# Reading an antibody interface with a NusG-like protein

The starting design is an antibody Fv that sits with its heavy chain against a largely hydrophobic patch of the target, a NusG-like N-terminal domain-containing protein, and its light chain against a more basic surface. All structures and changes in binding described here come from computation, not experiment.

Target: MIESNKNWYAIYVRSRSEKKVAIELDATGIDYYLPIIRVLKTWSDRKKWIEEPLFKSYIFVNIDQSEFYKAINIPNSVRYISFEGKAVVIPPQQIEAIKYFLEEINPPQVDEMEMKKGMKVEIILGNLTGLKGELIELNGKERVKIRIDVVNKSITLQIPKNKLKVIK

Starting design: VH: QVQLVQSGAEVKKPGSSVKVSCKASGGSFSLTTIHWVRQAPGQGLEWMGEIMVILGDTDYNQRFKGRVTITADESTSTAYMELSSLRSEDTAVYYCARTARESDMDAMDIWGQGTLVTVSS VL: DIVMTQTPLSLSVTPGQPASISCRSSQSLVEDDDDNWLHWYLQKPGQSPQLLIYEVSNRYSGVPDRFSGSGSGTDFTLKISRVEAEDVGVYYCMQDQDRPYTFGQGTKLEIK

In silico complex, binder last:
Amino acid sequence: MIESNKNWYAIYVRSRSEKKVAIELDATGIDYYLPIIRVLKTWSDRKKWIEEPLFKSYIFVNIDQSEFYKAINIPNSVRYISFEGKAVVIPPQQIEAIKYFLEEINPPQVDEMEMKKGMKVEIILGNLTGLKGELIELNGKERVKIRIDVVNKSITLQIPKNKLKVIK
Amino acid sequence: QVQLVQSGAEVKKPGSSVKVSCKASGGSFSLTTIHWVRQAPGQGLEWMGEIMVILGDTDYNQRFKGRVTITADESTSTAYMELSSLRSEDTAVYYCARTARESDMDAMDIWGQGTLVTVSS
Amino acid sequence: DIVMTQTPLSLSVTPGQPASISCRSSQSLVEDDDDNWLHWYLQKPGQSPQLLIYEVSNRYSGVPDRFSGSGSGTDFTLKISRVEAEDVGVYYCMQDQDRPYTFGQGTKLEIK
């Protein structure tokens, strides 16, 4: 019930404070998402896996009105991403698109029909299941680029063909 | 694979505005930050600002004092930089460049070819 | 603003000899994290800048292993073990720790 009144927002945070802000948000009980990539870096001729923010200086929060000031008052939080003075609500589908980019796994093979630019598609596997879009580019035989229109923005993803089905 | 292609050279008069485009192909444009960097003739590189495409969030070098506006159009995979109230010292090559985490680095790895803007009376 | 200071500003090198370029920042680019907010770019004559070394010491794809980066805190160094004719251009260090992001003045490398 309470979660049905929550919205996603983006918070701009001080550089290199993303993980610290995430720790405080978690401790405060605020629903948050910090997109993290794992990168393999060479360190003094050693290789080490490092977890780094996907977007420098940004973290997402899923909050209701009662949490609005509590979330921004976390140390190192600077401002909500805003348009014309009002914090922008981020559609959940945009959050799921980011998660899909980060959580690519070996998908099962699916039966394929011939895909063509302009076809309507639906994602059928992974965190983005049910999300609909339009096929905009064919990038070889295994992956395609799709556009997902979310609020007043479009997200372009390269996604394996076997995570899509064509819809008419 | 990934490319940034900029609009052509422009000649402008002082006091006017210029809008340079930067079209991306390949990669995931929405998950990038597009930077604008300029270079006056015989001079070094100067960062002008950036846009985090998916959120439309911008940050500008205050040296330009509100004369620069950066936008992005995800549907055309194109970023734009507009510089207003042009002065002769704004004569420079303007570059776009991207930062994307999909290549496991946090740096401007792909640059456009540059757009010469000449401001003369 | 973080000021990036390169030395030398110009360097003339006999082919096959080593070269070293220093970059100093006005504040530490390495704090209590394993952050490495220092990058090197090469701008060959008539070309756009190209990424050479990212995060102090990591070579970008396609960069020959004669290029190496090192340093910490405020002092960083780019080394070329054996300069070749194709290495001619202007080398810039750059920090992306704090906005506005800033570049060094550039070091012009010429072949003697």
């Amino acid at each position: 019930m309470i979660e049905s009144n929550k919205n996603w927002y983006a918070i701009y945070v001080r550089s290199r404070s993303e993980k610290k802000v995430a720790i405080e948000l978690d401790a405060t009980g605020i629903d948050y998402y910090l997109p993290i990539i794992r990168v393999l870096k060479t360190w003094s001729d050693r290789k080490k896996w490092i977890e780094e923010p996907l977007f420098k200086s940004y973290i997402f929060v899923n909050i209701d009105q009662s949490e609005f000031y509590k979330a921004i008052n976390i140390p190192n939080s600077v401002r909500y991403i805003s348009f014309e003075g009002k914090a922008v609500v981020i559609p959940p589908q945009q959050i799921e698109a980011i998660k899909y980019f980060l959580e690519e796994i070996n998908p099962p093979q699916v039966d394929e029909m011939e895909m063509k630019k302009g076809m309507k598609v639906e994602i059928i596997l992974g965190n983005l299941t049910g999300l609909k879009g339009e096929l905009i580019e064919l990038n070889g035989k295994e992956r395609v680029k799709i556009r997902i229109d979310v609020v007043n923005k479009s997200i372009t993803l390269q996604i394996p063909k076997n995570k899509l089905k064509v819809i008419k | 694979q990934v490319q940034l292609v900029q609009s052509g050279a422009e000649v402008k008069k002082p006091g006017s505005s210029v809008k340079v485009s930067c079209k991306a192909s390949g990669g995931s444009f929405s998950l990038t930050t597009i930077h604008w960097v300029r270079q006056a003739p015989g001079q070094g590189l100067e960062w002008m600002g950036e846009i985090m495409v998916i959120l439309g969030d911008t940050d500008y070098n205050q040296r330009f004092k509100g004369r620069v506006t950066i936008t992005a159009d995800e549907s055309t995979s194109t970023a734009y930089m507009e510089l207003s109230s042009l002065r002769s010292e704004d004569t420079a090559v303007y570059y776009c460049a991207r930062t994307a985490r999909e290549s496991d680095m946090d740096a401007m790895d792909i640059w456009g070819q540059g757009t010469l803007v000449t401001v003369s009376s | 603003d973080i000021v990036m200071t390169q030395t030398p500003l110009s360097l003339s090198v006999t082919p096959g000899q080593p070269a070293s370029i220093s970059c100093r920042s006005s504040q530490s680019l390495v704090e209590d994290d394993d952050d490495n907010w220092l990058h090197w770019y090469l701008q060959k004559p008539g070309q756009s800048p190209q990424l050479l070394i990212y995060e102090v010491s990591n070579r970008y794809s396609g960069v020959p292993d004669r290029f190496s980066g090192s340093g910490s805190g405020t002092d960083f160094t780019l080394k070329i073990s054996r300069v070749e004719a194709e290495d001619v251009g202007v080398y810039y260090c750059m920090q992306d720790q704090d906005r506005p992001y800033t570049f060094g003045q550039g070091t012009k490398l010429e072949i003697k």

Numbering runs sequentially along each chain, without an antibody numbering scheme. In CDR-H2, heavy-chain M52, I54 and L55 cover the patch around target F55, Y58 and F60. In CDR-H3, heavy-chain R101 pairs with target E52. Acidic light-chain residues face target R16, K41, K48 and K56. Each mutant is built on the running best, initially this design, and compared with it.

## The heavy chain around target F55 and Y58

Heavy-chain M52E replaces a methionine lying against target F55 and Y58. The mutant is less likely to bind, by the model. It has no reliable placement on the target, but burying a charge between aromatic rings is plausibly costly.

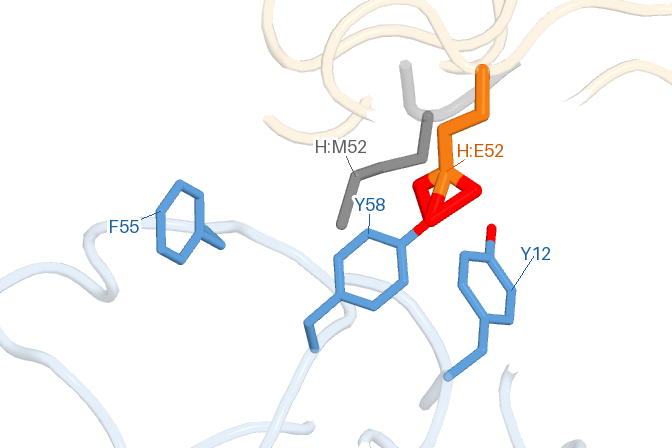
Heavy-chain M52E beside target Y12, F55 and Y58, with the old side chain gray, the new one orange and target residues blue. In every panel, a dashed line is a polar contact in that particular model; a bond that most other predictions lack is treated as absent in the text.

Heavy-chain L55F enlarges a leucine nestled among target A10, Y58, F60 and I90. The result is a predicted loss. Its structure is too uncertain to interpret, though a rigid ring may fit this space poorly.

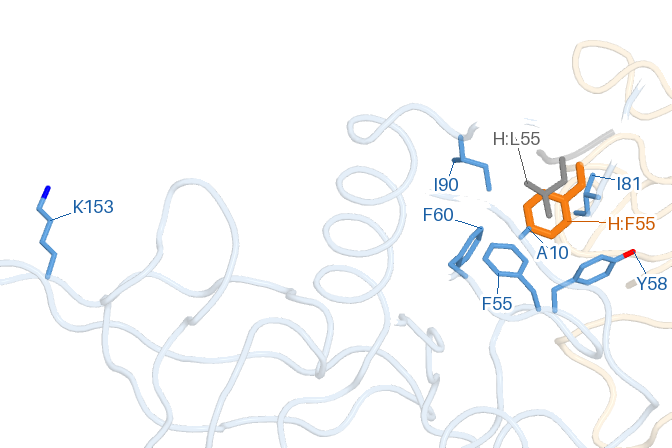
Heavy-chain L55F with target A10, Y58, F60 and I90.

Heavy-chain L55Y puts tyrosine in place of the same leucine, among the same neighbours. It is predicted to bind more weakly. Again no dependable structure emerges, and adding a hydroxyl does not appear to rescue the ring.

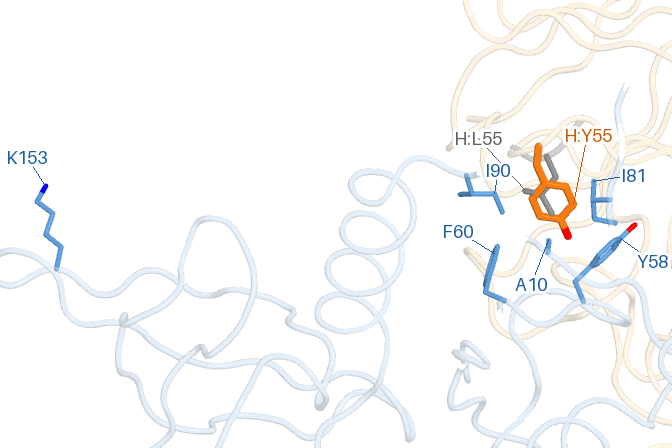
Heavy-chain L55Y with target A10, Y58, F60 and I90.

Heavy-chain L31F alters a CDR-H1 leucine touching target F55 and F101. The modelled interface improves, and this becomes the running best. Phenylalanine keeps both partners and reaches target I98 and L157, probably filling hydrophobic space that leucine leaves open.

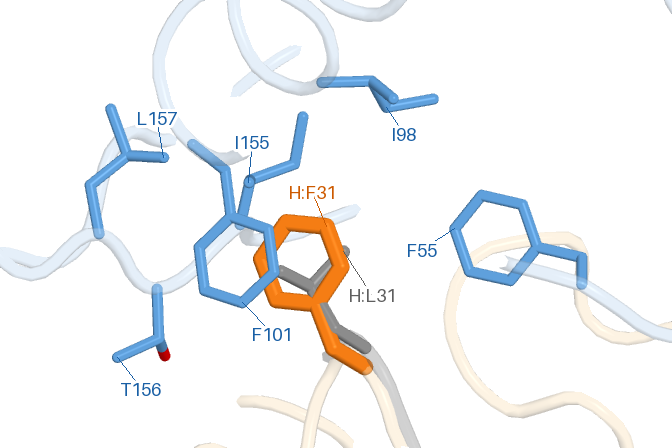
Heavy-chain L31F with target F55, I98, F101 and L157.

Heavy-chain D57F removes an aspartate that hydrogen-bonds to target Y58, rests against I81 and forms a salt bridge with R79. This brings a predicted gain and is carried forward. The ring lies against target A10, Y58, I81 and I90. In such nonpolar surroundings, aspartate's polar bonds may not repay the cost of shedding water.

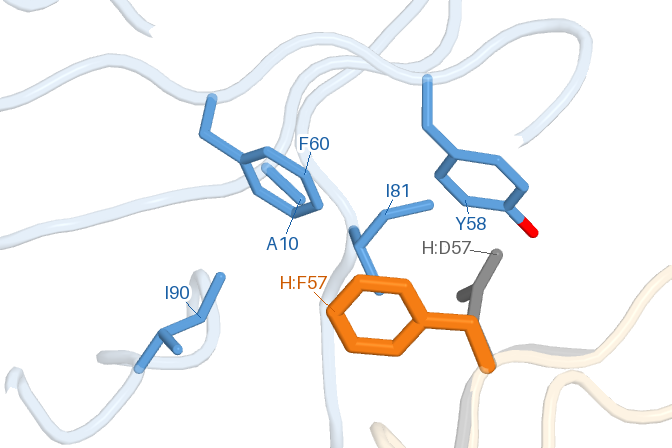
Heavy-chain D57F with target A10, Y58, I81 and I90, the old binder laid onto the new pose.

## CDR-H1, CDR-H3 and their surroundings

Heavy-chain S28G trims a CDR-H1 serine with no lasting hold on the target. Predicted binding is about the same, so serine stays. The binder shifts and heavy-chain E102 leaves target F101, but glycine is just as unengaged, suggesting that this side chain matters little.

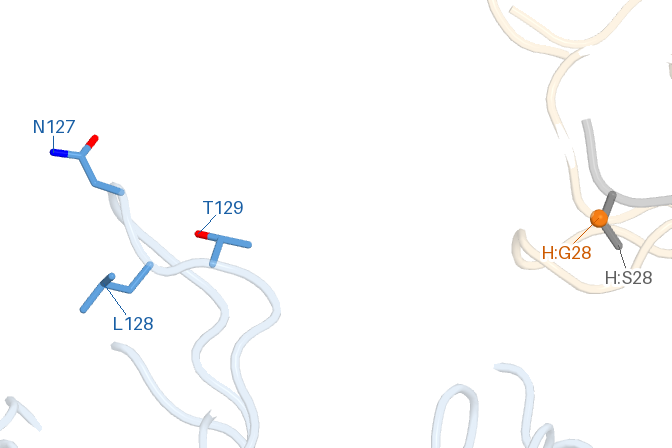
Heavy-chain S28G with target N127, L128 and T129.

Heavy-chain M52Q and R101D come together with light-chain D34G. The methionine touches target F55 and Y58, and the aspartate grazes target I50. The arginine lies along target I37 and L54, pairs with E52 and hydrogen-bonds to the P53 backbone. The modelled interface deteriorates sharply. In a shifted pose, glutamine keeps only target F55, the new aspartate merely brushes L54 and F55, and glycine has no stable partner. Reversing the charge near target E52 is a likely problem, though the mutations cannot be separated.

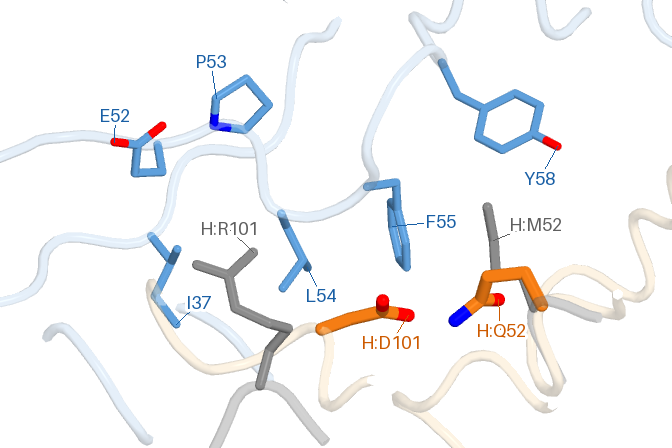
Heavy-chain R101D and M52Q with target I37, E52, P53, L54, F55 and Y58.

Heavy-chain D104G removes a CDR-H3 side chain that only skims target V39 and L40. By the model, the mutant is more likely to bind, and it becomes the running best. The binder shifts, with glycine still just grazing target V39. The contacts do not explain the gain; greater backbone freedom or removal of an unpaired charge might.

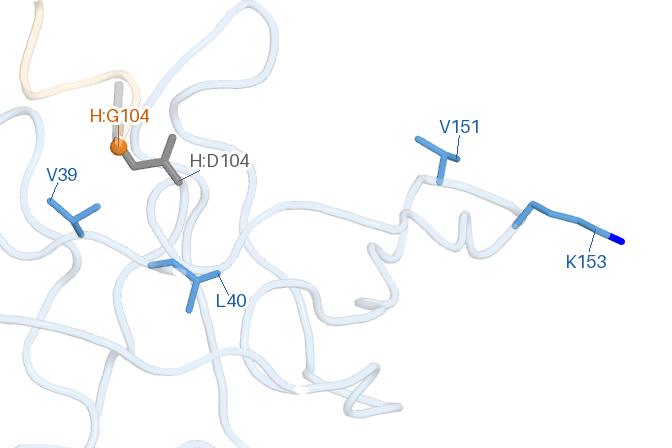
Heavy-chain D104G with target V39 and L40.

Heavy-chain G104E puts an acid back where glycine skims target V39. A predicted loss follows, so glycine stays. Glutamate hardly reaches the valine either. Together with the aspartate result, this suggests that an acidic side chain costs more here than it returns.

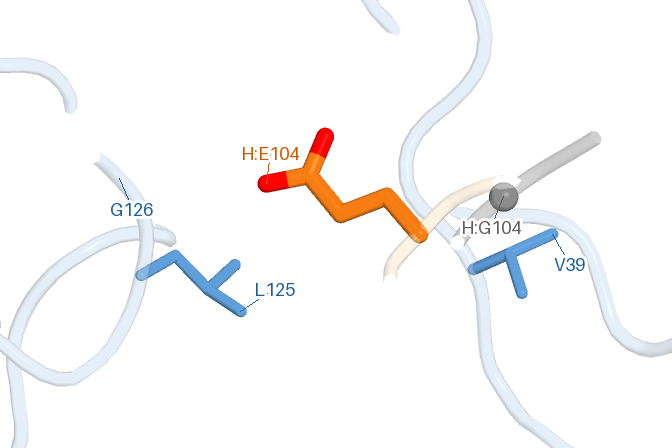
Heavy-chain G104E with target V39, L125 and G126.

## CDR-H2 and CDR-L3

Heavy-chain L55P changes the leucine that now rests on target F60 and Q94. The mutant is predicted to bind far more weakly. Proline still touches target F55 and F60, so the trouble may lie in its shorter reach or its constraint on the loop backbone.

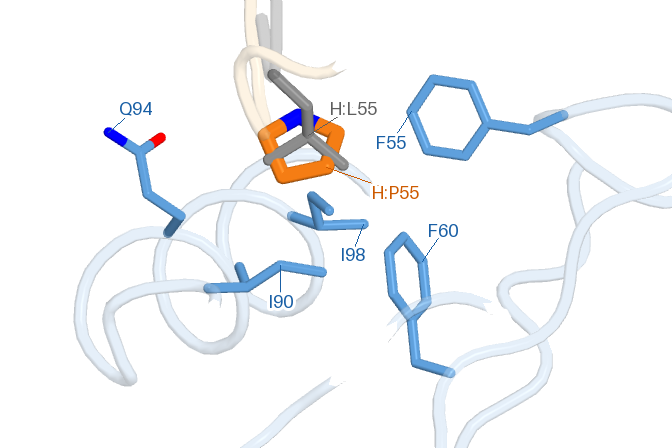
Heavy-chain L55P with target F55, F60 and Q94.

Light-chain Q97L replaces a CDR-L3 glutamine whose backbone hydrogen-bonds to target S15. The prediction is essentially unchanged, and the mutation is not kept. Leucine preserves that bond, which needs no particular side chain, and adds packing against target R16 without evident benefit.

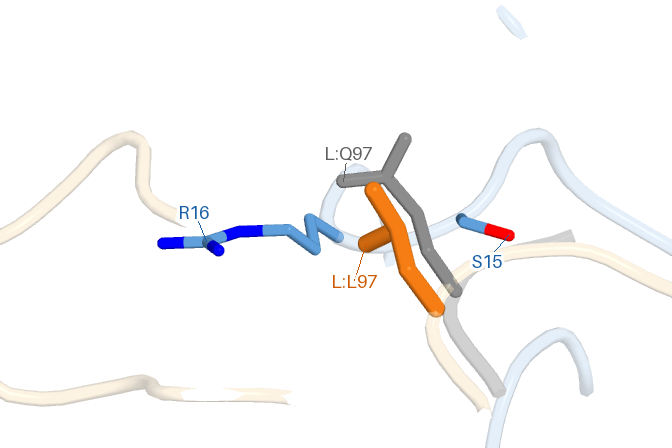
Light-chain Q97L with target S15 and R16.

Heavy-chain L55W substitutes the largest side chain for the leucine on target F60 and Q94. The predicted loss is large, even though tryptophan spreads across target F55, F60, I90, Q94, I95 and I98. Touching more is not necessarily fitting better: as with phenylalanine and tyrosine, the site seems to accommodate a bulky ring poorly.

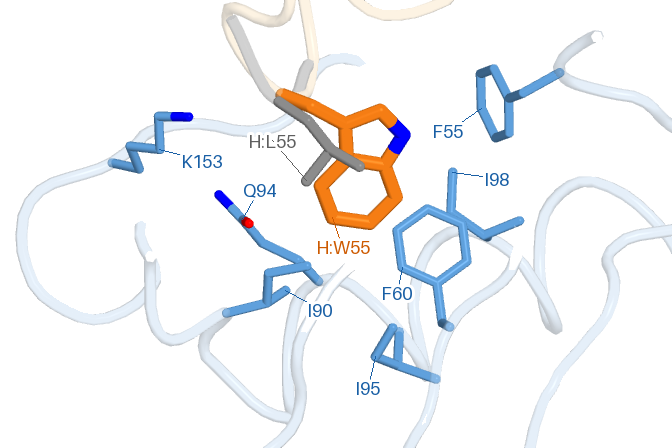
Heavy-chain L55W with target F55, F60, I90, Q94, I95 and I98, the old binder laid onto the new pose.

Heavy-chain I54Y enlarges the neighbouring isoleucine, which leans on target F55. The model makes this mutant much less likely to bind. Tyrosine instead meets target Q94, I98 and I155 and hydrogen-bonds to the Q94 backbone. The binder shifts, with heavy-chain L55 losing target Q94 and heavy-chain F57 losing target I90, so the ring may gain its place at its neighbours' expense.

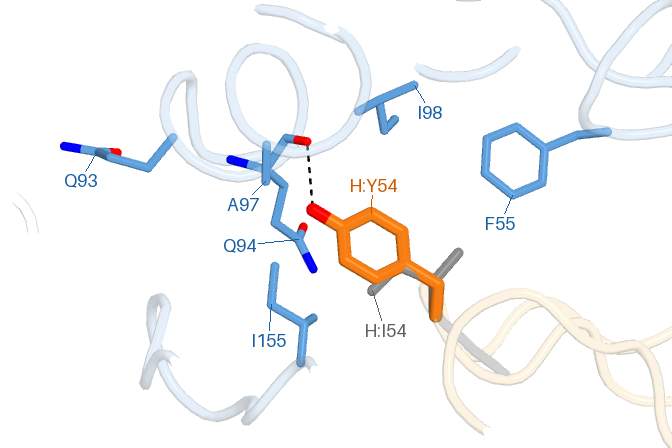
Heavy-chain I54Y with target F55, Q94, I98 and I155, the old binder laid onto the new pose.

## The charged surface around target R16, K41 and E52

Light-chain E31W, E55D and R99M change residues that, respectively, lie against target R16, form a salt bridge with K41 and hydrogen-bond to Y12. The modelled interface deteriorates greatly. Tryptophan and aspartate retain their predecessors' partners, while methionine loses touch with the target and adjacent light-chain D98 loses its bond to target S15. These missing CDR-L3 bonds may matter, but no mutation can be singled out.

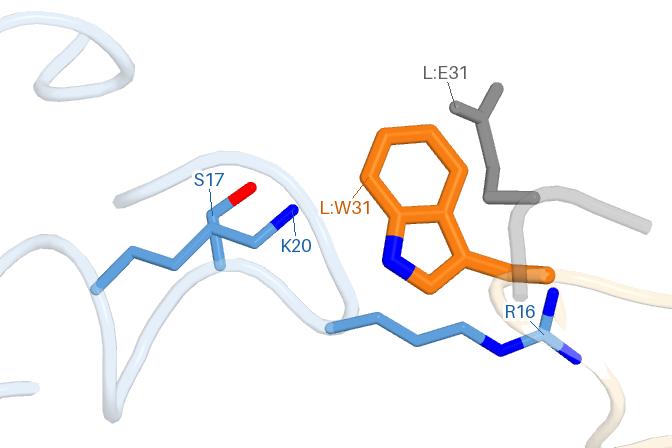
Light-chain E31W with target R16, S17 and K20.

Heavy-chain R101N shortens the arginine spanning target I37, E52, P53 and L54. Binding is predicted to weaken. Asparagine settles against target L54 and F55 in a shifted pose, without the salt bridge or the bond to the backbone. Arginine's length and positive charge probably both count, which also fits the earlier mutant carrying aspartate here.

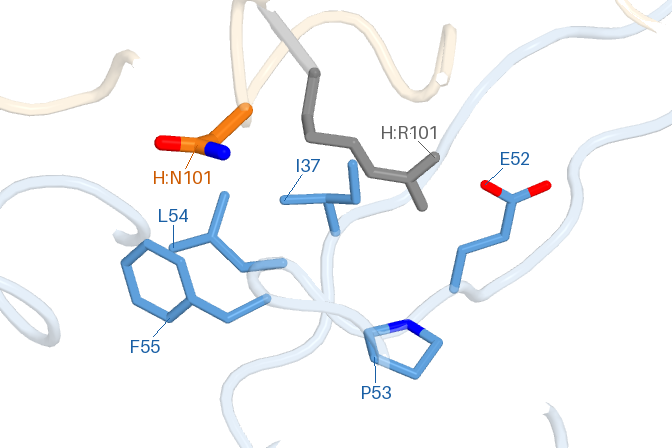
Heavy-chain R101N with target I37, E52, P53, L54 and F55.

Light-chain E31D, D35I and Q97Y are made together. Beforehand, the glutamate rests against target R16, the aspartate grazes it, and the glutamine's backbone bonds to target S15. The mutant is predicted to bind more tightly and becomes the running best. Isoleucine lies against target K41 and W43. Tyrosine covers target R16 and bonds to it through its own backbone, while the new aspartate only brushes it. Light-chain D32 also gains a salt bridge with target K20. The added packing plausibly helps, but the credit belongs to the set.

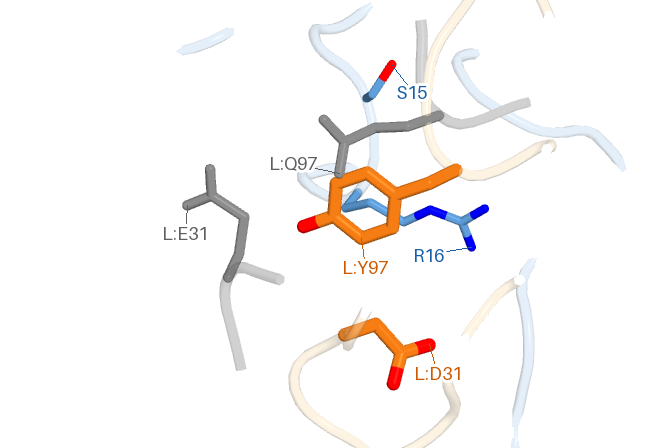
Light-chain Q97Y and E31D with target S15 and R16.

## CDR-H2 and CDR-L1

Heavy-chain I54P and F57Y are combined with light-chain D33P. The isoleucine touches target F55, and the phenylalanine touches target A10, Y58, I81 and I90. The aspartate pairs with target K19 and rests on I50. The outcome is a large predicted loss, with no trustworthy structure from which to read contacts. The prolines may distort their loops, or the hydroxyl may sit badly in a nonpolar site.

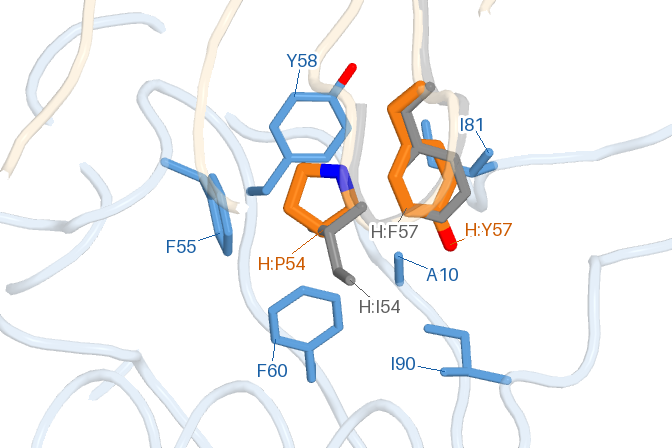
Heavy-chain F57Y and I54P with target A10, F55, Y58, I81 and I90, the mutant laid onto the earlier design's pose.

## The whole interface

The best design overall carries heavy-chain L31F, D57F and D104G with light-chain E31D, D35I and Q97Y. By the model, it is far more likely to bind than the starting design.

Its sequence: VH: QVQLVQSGAEVKKPGSSVKVSCKASGGSFSFTTIHWVRQAPGQGLEWMGEIMVILGFTDYNQRFKGRVTITADESTSTAYMELSSLRSEDTAVYYCARTARESGMDAMDIWGQGTLVTVSS VL: DIVMTQTPLSLSVTPGQPASISCRSSQSLVDDDDINWLHWYLQKPGQSPQLLIYEVSNRYSGVPDRFSGSGSGTDFTLKISRVEAEDVGVYYCMQDYDRPYTFGQGTKLEIK

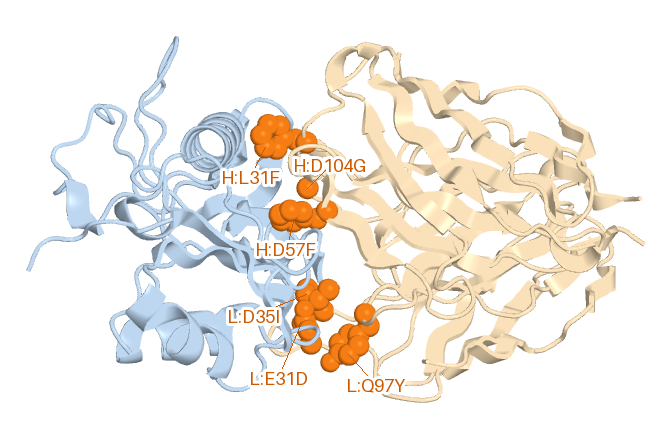
The final complex, with the target pale blue, the binder pale orange and side chains that differ from the start as orange spheres.

The predictions favor hydrophobic side chains of carefully matched size on the target's nonpolar patch. Phenylalanine suits heavy-chain position 31, against target I98 and F101, and heavy-chain position 57, against target A10, Y58, I81 and I90. Heavy-chain M52, I54 and L55 fare best as they are. The substitutions to avoid in that loop are an acid at 52, tyrosine at 54, and aromatic rings or proline at 55.

In CDR-H3, the predictions favor a long, positive arginine at heavy-chain 101 to meet target E52, and glycine over an acid at heavy-chain 104. On the light chain, they favor D31, I35 and Y97 as a group, providing packing against target R16, K41 and W43. Around these, the best design keeps acids facing target K19, K20, K41 and K56, and light-chain R99 bonded to target Y12, although the separate worth of these contacts is untested.